Target, a protein-serine/threonine phosphatase from Bacillaceae: MIERTAFLTDVGQVRTHNEDNGGIFTTDAGVLAVVADGMGGHAAGDVASRLMIETLDEAWQQIEAPLPAAEVEAWLTAQFSAANQTILDYAKAHPDCEGMGTTAIAAVCTNDYITIAHVGDSRAYVYRTEGLMQQTNDHSLVAELVRSGQISAEEADHHPRRHVILRALGTDTDVDVDCFTLTTDGVLLLLLCSDGLSNKVTQLELQEALERARTSHLSDIAAALIARANERGGEDNISLALVRYEERENTGDSS

Starting nanobody (VHH): QVQLVESGGGLVQPGGSLRLSCAASGFTISKYALYWVRQAPGKGPEWLSHMFRSVDSVKYTDSVKGRFTISRDNAKNTLYLQMNSLKPDDTAVYYCVAHRLLPGPVEYWGQGTQVTVSS

The predicted pose of the binder on its target:
Amino acid sequence: MIERTAFLTDVGQVRTHNEDNGGIFTTDAGVLAVVADGMGGHAAGDVASRLMIETLDEAWQQIEAPLPAAEVEAWLTAQFSAANQTILDYAKAHPDCEGMGTTAIAAVCTNDYITIAHVGDSRAYVYRTEGLMQQTNDHSLVAELVRSGQISAEEADHHPRRHVILRALGTDTDVDVDCFTLTTDGVLLLLLCSDGLSNKVTQLELQEALERARTSHLSDIAAALIARANERGGEDNISLALVRYEERENTGDSS
Amino acid sequence: QVQLVESGGGLVQPGGSLRLSCAASGFTISKYALYWVRQAPGKGPEWLSHMFRSVDSVKYTDSVKGRFTISRDNAKNTLYLQMNSLKPDDTAVYYCVAHRLLPGPVEYWGQGTQVTVSS
């Protein structure tokens, strides 16, 4: 059972504009959580990430009841494609938005499953009692170089082109969307975030924060994570969404 | 007969506060993304804040973050902007905007209300 949610976003310490967008959208069908990291000059990235959120929110409001996971996978993929076209069409009609794009990560969360779709290097993590696991593979140059064996994961962290992404919404007429479904068995928390968080806070530190998030106010945990990223430079916009699942009672000898 | 009507503007001293209201008629604001936009004399429009349907999805531009608060009352079909710690640079005409994409793109603008911050 989904017990609590939170979304926070911050401009950071260096950028003059926050081009991240996101939110948590609850209906009778479940919870939609979204984080999008916009890019483009003249705050055009804010427009791109905003259009991504509007596309998903408006479509989500039309889902009247819980769906099977396979239908949600098809739905998310279709909405990412629709958002991609909307961003492209907007850029054609607004020359000051030329070249704008966004990453996106979205999760449809129900009592039975979490369906995740993403394009770019925003991430999803799932915290279970066994530990925190990143569920997504970044669509970035350095992630591809690590996968192909050309550099180590440690070398990727300091690579001079570590900021290069290979997929974004709003850049090509076709977009390759990663979409998959997880069971909710043993899930304590889901974290979605933009790279402004994940570049500054280690997976071990995220795990420690999510352990505290089991019993603390989610907004306080989210604020502490943003504060940590800002203490470490805050070079990028910082956004995260948290979804906390209800923990089961210990039923040892009685069930 | 779609309409957005801003009110609550006026003259205020630096450090003061104002609360702007934007009453909607002819549509329900609960189905729209909502914005406050201002335009100072001789400047282009500045998009100050937006609000999707979730309260957690509110965002502000840096120039107003911490001083301004966007809110909505769906029962009254009204959007608000609480403006605190006002500065001379906040002098502008303030507009509310409602936007949606489905079933087709729609963007409604109010006529604007003047805010003047001067000693």
């Amino acid at each position: 059972m989904i017990e609590r949610t939170a979304f926070l976003t911050d401009v950071g310490q260096v950028r003059t504009h926050n081009e991240d967008n996101g939110g948590i959208f609850t209906t009778d069908a479940g919870v939609l959580a979204v984080v999008a990291d916009g890019m483009g000059g003249h705050a055009a990235g804010d427009v791109a990430s905003r259009l991504m959120i509007e596309t998903l929110d408006e479509a989500w409001q039309q889902i009247e009841a819980p769906l099977p996971a396979a239908e949600v996978e098809a739905w998310l993929t279709a909405q990412f494609s629709a958002a991609n076209q909307t961003i492209l069409d907007y850029a054609k009609a607004h020359p000051d938005c030329e070249g704008m794009g966004t990453t996106a990560i979205a999760a449809v969360c129900t009592n039975d499953y979490i369906t995740i779709a993403h394009v770019g290097d925003s991430r999803a993590y799932v915290y279970r009692t066994e530990g925190l696991m990143q569920q997504t593979n970044d669509h970035s140059l350095v992630a591809e170089l690590v996968r192909s064996g050309q550099i180590s994961a440690e070398e990727a962290d300091h690579h001079p082109r570590r900021h290069v992404i290979l997929r974004a919404l709003g850049t090509d007429t076709d977009v390759d969307v990663d979409c998959f479904t997880l069971t909710t068995d043993g899930v304590l928390l889901l974290l979605l975030c933009s790279d402004g968080l994940s570049n500054k806070v280690t997976q071990l530190e995220l795990q420690e924060a999510l352990e505290r998030a089991r019993t603390s106010h989610l907004s306080d945990i989210a604020a502490a994570l943003i504060a940590r990223a800002n203490e470490r430079g805050g070079e990028d916009n910082i956004s995260l969404a948290l979804v906390r699942y209800e923990e089961r009672e210990n039923t040892g000898d009685s069930s | 007969q779609v309409q957005l009507v801003e009110s609550g503007g006026g003259l205020v001293q630096p450090g003061g506060s104002l609360r702007l209201s934007c009453a909607a008629s002819g549509f329900t604001i609960s189905k729209y993304a909502l914005y406050w936009v201002r335009q100072a004399p001789g400047k282009g429009p500045e998009w100050l804040s937006h609000m999707f349907r979730s309260v957690d999805s509110v965002k502000y531009t840096d120039s107003v973050k911490g001083r301004f608060t966007i809110s909505r009352d769906n029962a009254k079909n009204t959007l608000y902007l609480q403006m605190n710690s006002l500065k001379p640079d906040d002098t502008a005409v303030y507009y509310c905007v409602a936007h949606r994409l489905l079933p087709g793109p729609v963007e409604y603008w109010g006529q604007g209300t003047q805010v003047t911050v001067s000693s």

The site spans an acid-rich helical face of the target (D46 to Q61, with T86 alongside), neighbouring strands (including T9, D10 and D20 to F25) and loop residues V11 and N18. Numbering is sequential along each chain, without an antibody scheme. All structures and effects here are computed, not measured. Each design is compared with the parent sequence, the best one so far.

## Design 1

Q: What does P105I do in CDR3?

A: Predicted affinity is lower, so the starting sequence remains the parent. Binder P105 has no steady contact with the target, yet isoleucine leaves the complex without a reliable pose. Contacts do not explain this; proline's rigid ring may help shape the loop.

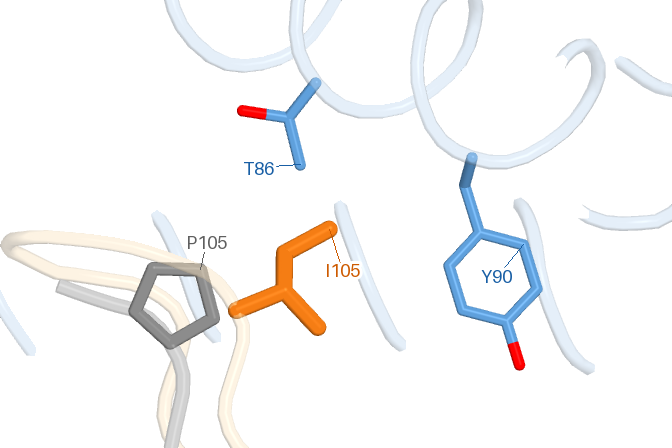
P105I near target T86 and Y90, with the old side chain gray, the new one orange and target residues blue. Each close-up shows one of several predicted models, with close polar atoms joined by dashes; the text counts only contacts that most of the models share.

## Design 2

Q: How does A33S+V55G, spanning CDR1 and CDR2, fare?

A: Predicted affinity is higher, and both substitutions enter the parent sequence. Alanine 33 rests against target E54, whereas serine only grazes it. Binder position 55 makes no lasting contact either way, and binder H50 stops leaning on target R50. These contacts do not account for the gain, and neither substitution can be credited alone.

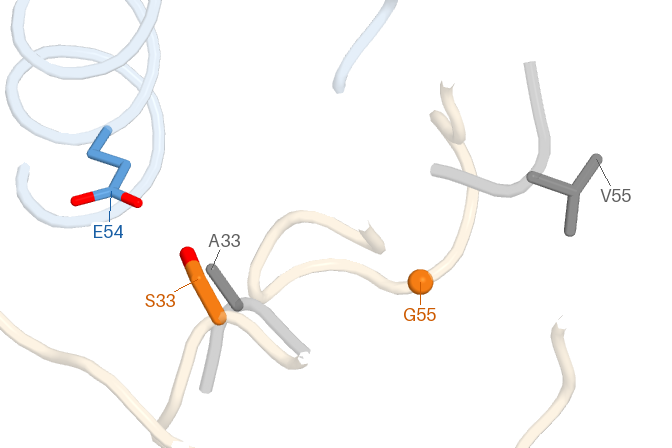
A33S+V55G, shown with target E54.

## Design 3

Q: What follows from R53A+D56G in CDR2?

A: The pair gives higher predicted affinity and is carried forward. Binder position 53 keeps its backbone hydrogen bond to target D57, which needs no arginine side chain. Aspartate 56 brushes target I24, while glycine brushes G23, I24 and F25.

Binder S54 gains a hydrogen bond to target D57. Binder S57 trades contact with target F25 for F7 and bonds to the backbone of target G22. Together, the smaller residues may let the loop settle closer to the strand.

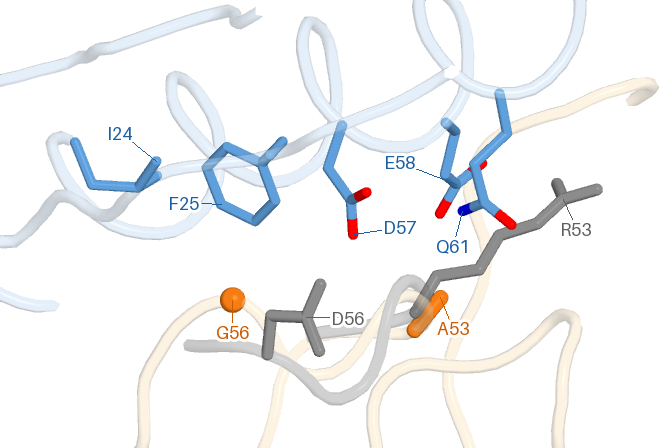
R53A+D56G with target I24, F25, D57, E58 and Q61.

## Design 4

Q: What about R100E+L101F in CDR3?

A: Predicted affinity is far lower, and the parent stands. Binder R100 only skims target E58, but L101 nestles against target E54, T55 and T86 and bonds to E58 through its backbone. The variant has no dependable pose. Glutamate could be repelled by the acidic helix, phenylalanine could crowd it, or both.

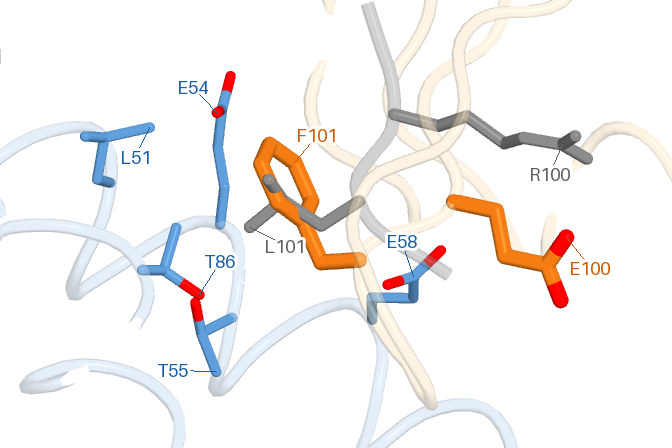
R100E+L101F with target L51, E54, T55, E58 and T86.

## Design 5

Q: And G56A+L101F, across CDR2 and CDR3?

A: This pair is dropped, with much lower predicted affinity. It adds a methyl group where binder G56 lightly meets target G23 to F25, and an aromatic ring where binder L101 meets the helix. No convincing pose emerges. Being shared with design 4, L101F is a suspect, though it is never tested alone.

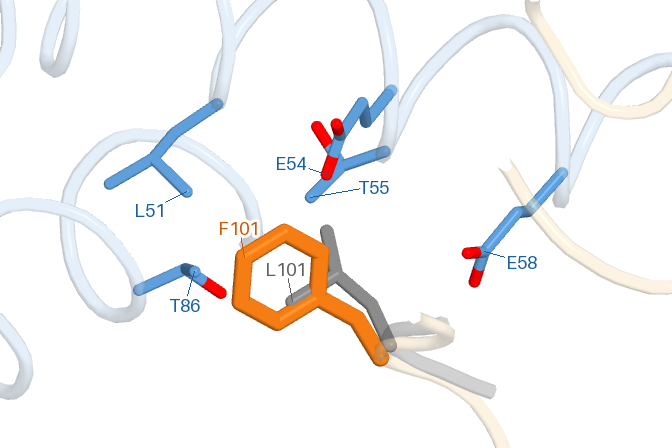
The L101F substitution with target L51, E54, T55, E58 and T86.

## Design 6

Q: What is the effect of H99R in CDR3?

A: Predicted affinity is far lower, so histidine stays. Binder H99 hydrogen-bonds to target E54; with arginine, the nanobody cannot be placed reliably. A positive charge might seem ideal for glutamate, but the longer side chain may not fit, or may be repelled by nearby target R50.

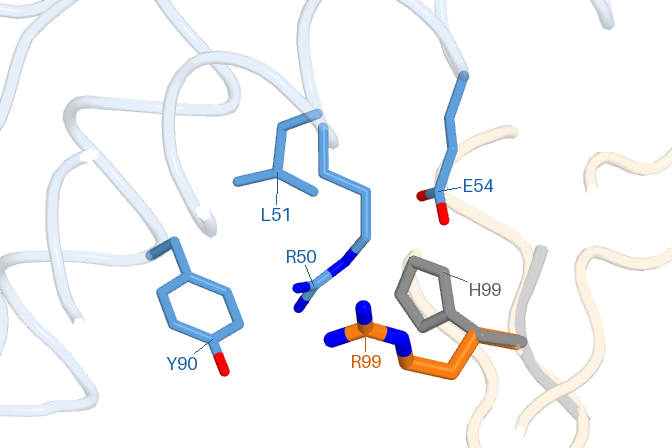
H99R laid onto the earlier design's pose, with target R50, L51, E54 and Y90.

## Design 7

Q: How does F52L in CDR2 compare?

A: Leucine brings higher predicted affinity and joins the parent sequence. Phenylalanine lies against target F25, R50, I53 and E54. Leucine keeps all but R50 and adds target D57, suggesting that a smaller, flexible hydrophobe fits this junction of strand and helix better.

Elsewhere, binder S57 moves from target F7 back to F25, and binder K65 bonds to the backbone of target T9. Hydrogen bonds from binder S33 to target E54 and binder H50 to target N21 are lost, so not every polar contact is essential.

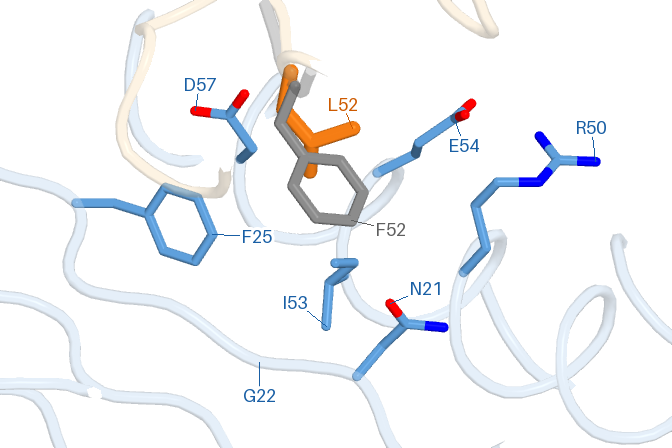
F52L with target N21, G22, F25, R50, I53, E54 and D57.

## Design 8

Q: What happens with K59Q+R100F, in CDR2 and CDR3?

A: Predicted affinity ends up much lower, and neither is kept. Binder K59 forms a salt bridge with target D46 and hydrogen-bonds to target N21 and the backbones of N18 and D20. The variant has no trustworthy pose. Neutral glutamine cannot supply that salt bridge, a plausible cause, though replacing binder R100 near target E58 may also matter.

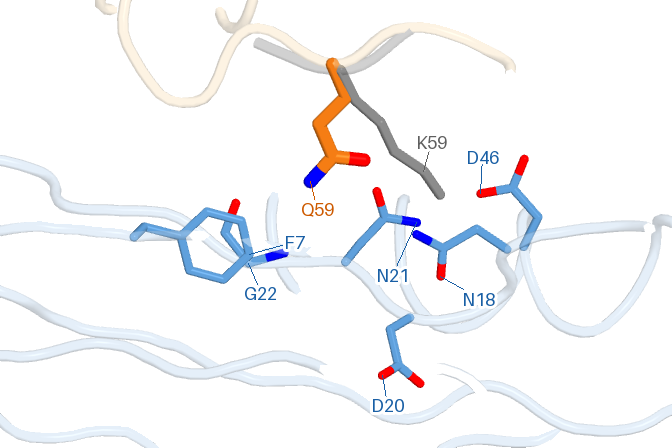
K59Q laid onto the earlier design's pose, with target F7, N18, D20, N21, G22 and D46.

## Design 9

Q: What does L102K do in CDR3?

A: Predicted affinity is about the same, and the parent keeps leucine. Lysine gives up leucine's packing against target E58 and A59 but preserves the backbone hydrogen bond to E58. The main chain seems to matter more here than the side chain.

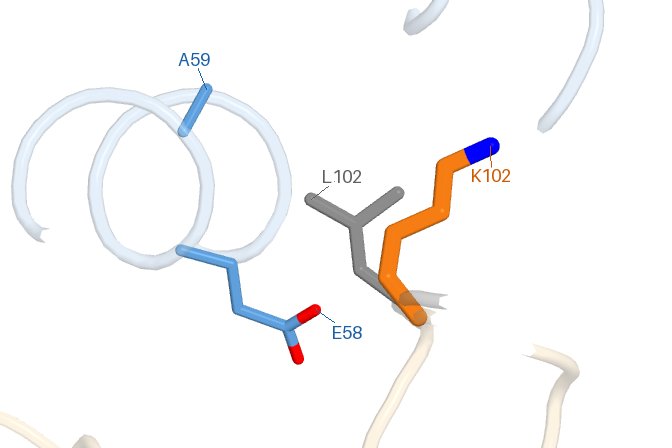
L102K with target E58 and A59.

## Design 10

Q: How does S33D in CDR1 turn out?

A: Aspartate makes predicted affinity far lower and is discarded. Binder S33 sits at the edge of target E54, and the variant's pose is uncertain. A larger, negatively charged group beside that glutamate probably brings crowding and repulsion.

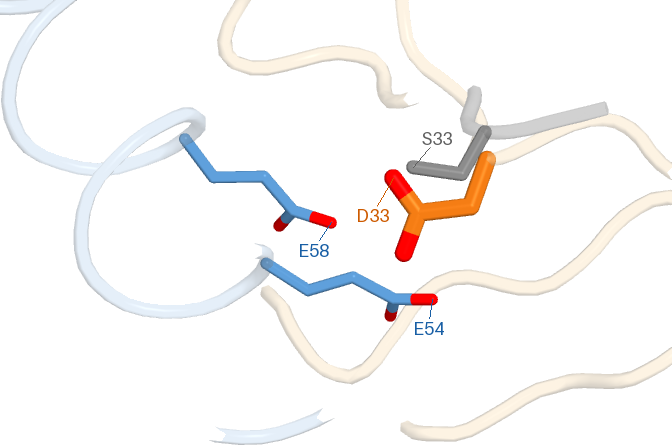
S33D laid onto the earlier design's pose, with target E54 and E58.

## Design 11

Q: What about S33T at the same position?

A: Predicted affinity is again far lower, so serine remains. Threonine presses against target E54 where serine hardly reaches it, but more contact need not mean a better fit. Since alanine and serine are both accommodated, the branched side chain may be too bulky.

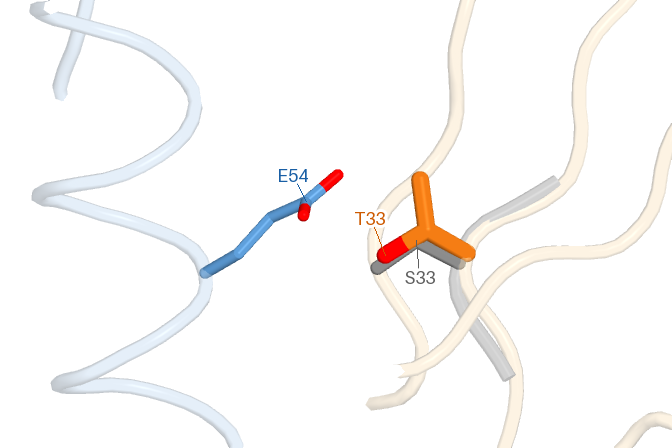
S33T beside target E54.

## Design 12

Q: What comes of S54Q in CDR2?

A: The parent stays, as predicted affinity is much lower. Binder S54 bonds to target D57 through both backbone and side chain, and touches target Q61. Glutamine yields no well-defined pose. It can also donate hydrogen bonds, but is probably too long to reproduce serine's close geometry.

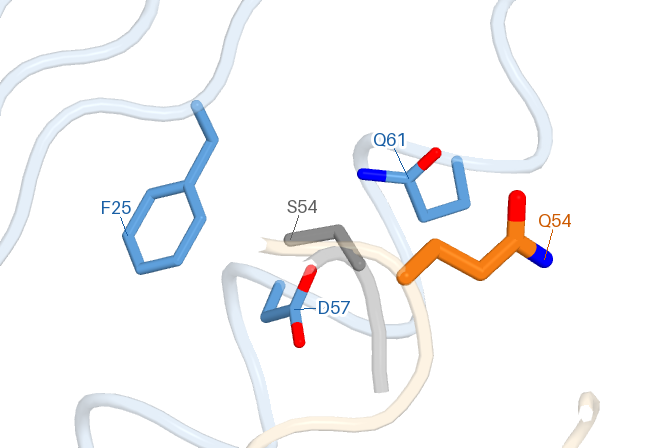
S54Q with target F25, D57 and Q61.

## Design 13

Q: How does G56L in CDR2 fare?

A: With leucine, predicted affinity is far lower, and glycine is retained. In the current parent, binder G56 makes a backbone-to-backbone hydrogen bond with target I24; the variant has no credible pose. Aspartate was tolerated here earlier, but the loop as now arranged may lie too close to the strand for a bulky side chain.

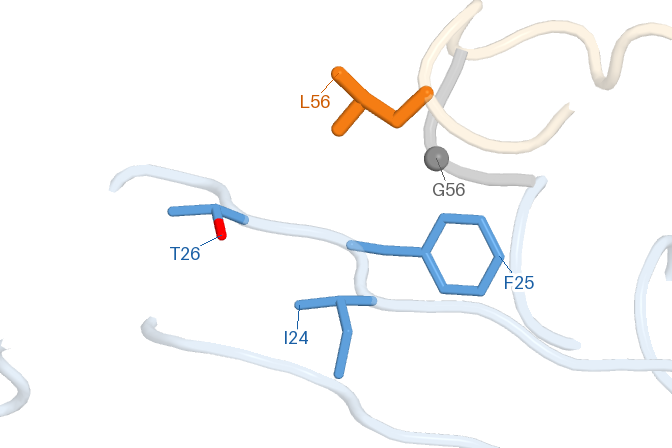
G56L with target I24, F25 and T26.

## Design 14

Q: What does Y35E+K59Y do, across CDR1 and CDR2?

A: Much lower predicted affinity leaves the parent unchanged. Binder Y35 lies against target R50 and hydrogen-bonds to both R50 and E54, while binder K59 engages target N18, D20, N21 and D46. The variant's placement is unresolved. Glutamate removes the ring and brings negative charge near target E54, and tyrosine removes the charge that pairs with target D46. Either could be responsible.

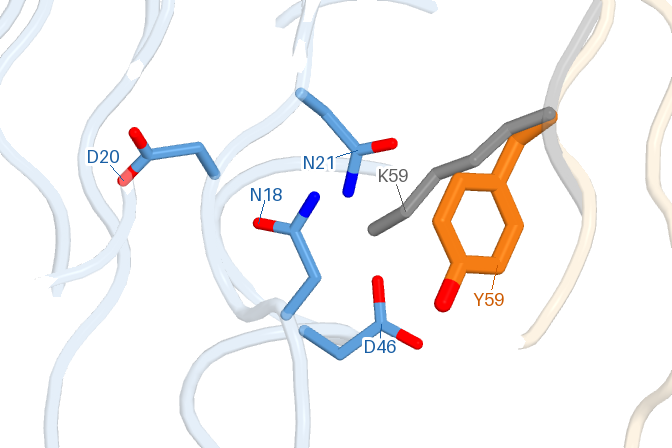
K59Y laid onto the earlier design's pose, with target N18, D20, N21 and D46.

## Design 15

Q: What is the result of S54K in CDR2?

A: Predicted affinity is far lower, and serine is kept. Lysine could in principle pair with target D57, but no reliable pose replaces serine's bonds to that residue. Together with S54Q, this suggests that short reach matters more than complementary charge.

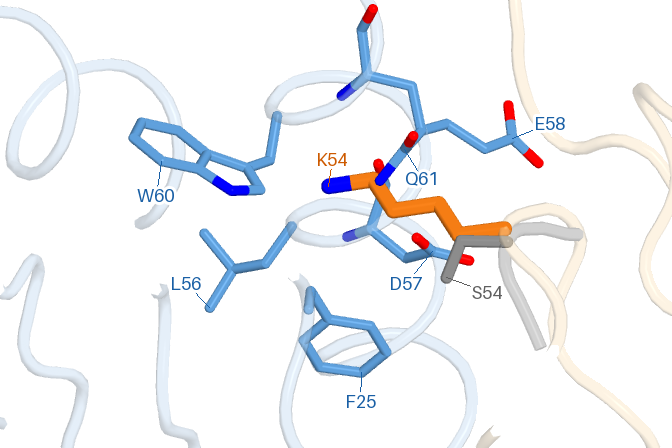
S54K laid onto the earlier design's pose, with target F25, L56, D57, E58, W60 and Q61.

## The resulting nanobody

Design 7 is the best overall, carrying A33S+F52L+R53A+V55G+D56G. Its interface is modelled with confidence, and its predicted affinity is far higher than the starting sequence's.

Final sequence: QVQLVESGGGLVQPGGSLRLSCAASGFTISKYSLYWVRQAPGKGPEWLSHMLASGGSVKYTDSVKGRFTISRDNAKNTLYLQMNSLKPDDTAVYYCVAHRLLPGPVEYWGQGTQVTVSS

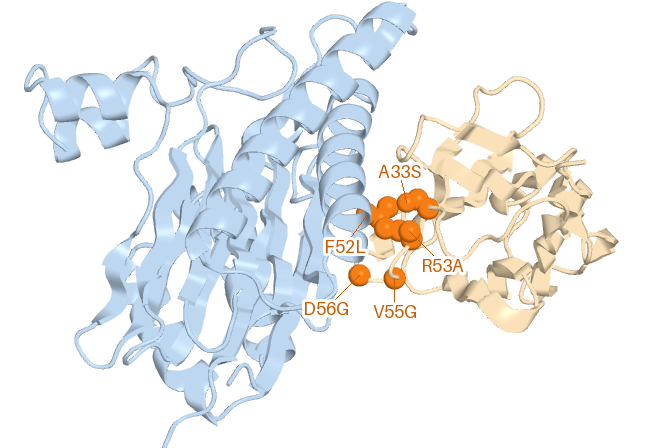
The whole final complex, with the target pale blue, the binder pale orange and side chains that differ from the start as orange spheres.

## What this target wants

The predictions favor a compact CDR2: leucine at binder 52 against target F25 and I53, serine at 54 bonding to target D57, and small residues at 53, 55 and 56, although those three gains come only in pairs. Binder G56 and S57 bond to the target strand's backbone.

They also favor keeping binder K59 for target D46 and the N18 to N21 stretch, Y35 for target R50 and E54, H99 for target E54, and L101 against the helix. Binder 102 bonds through its backbone and accepts leucine or lysine, while framework D62 and K65 reach target V11 and T9.

The changes to avoid, by these predictions, are anything larger than serine at binder 33, long side chains at 54, bulk at 56, arginine at 99 and isoleucine at 105. Although the site is acidic, no added positive charge tried here raises predicted affinity; close fit appears to count for more.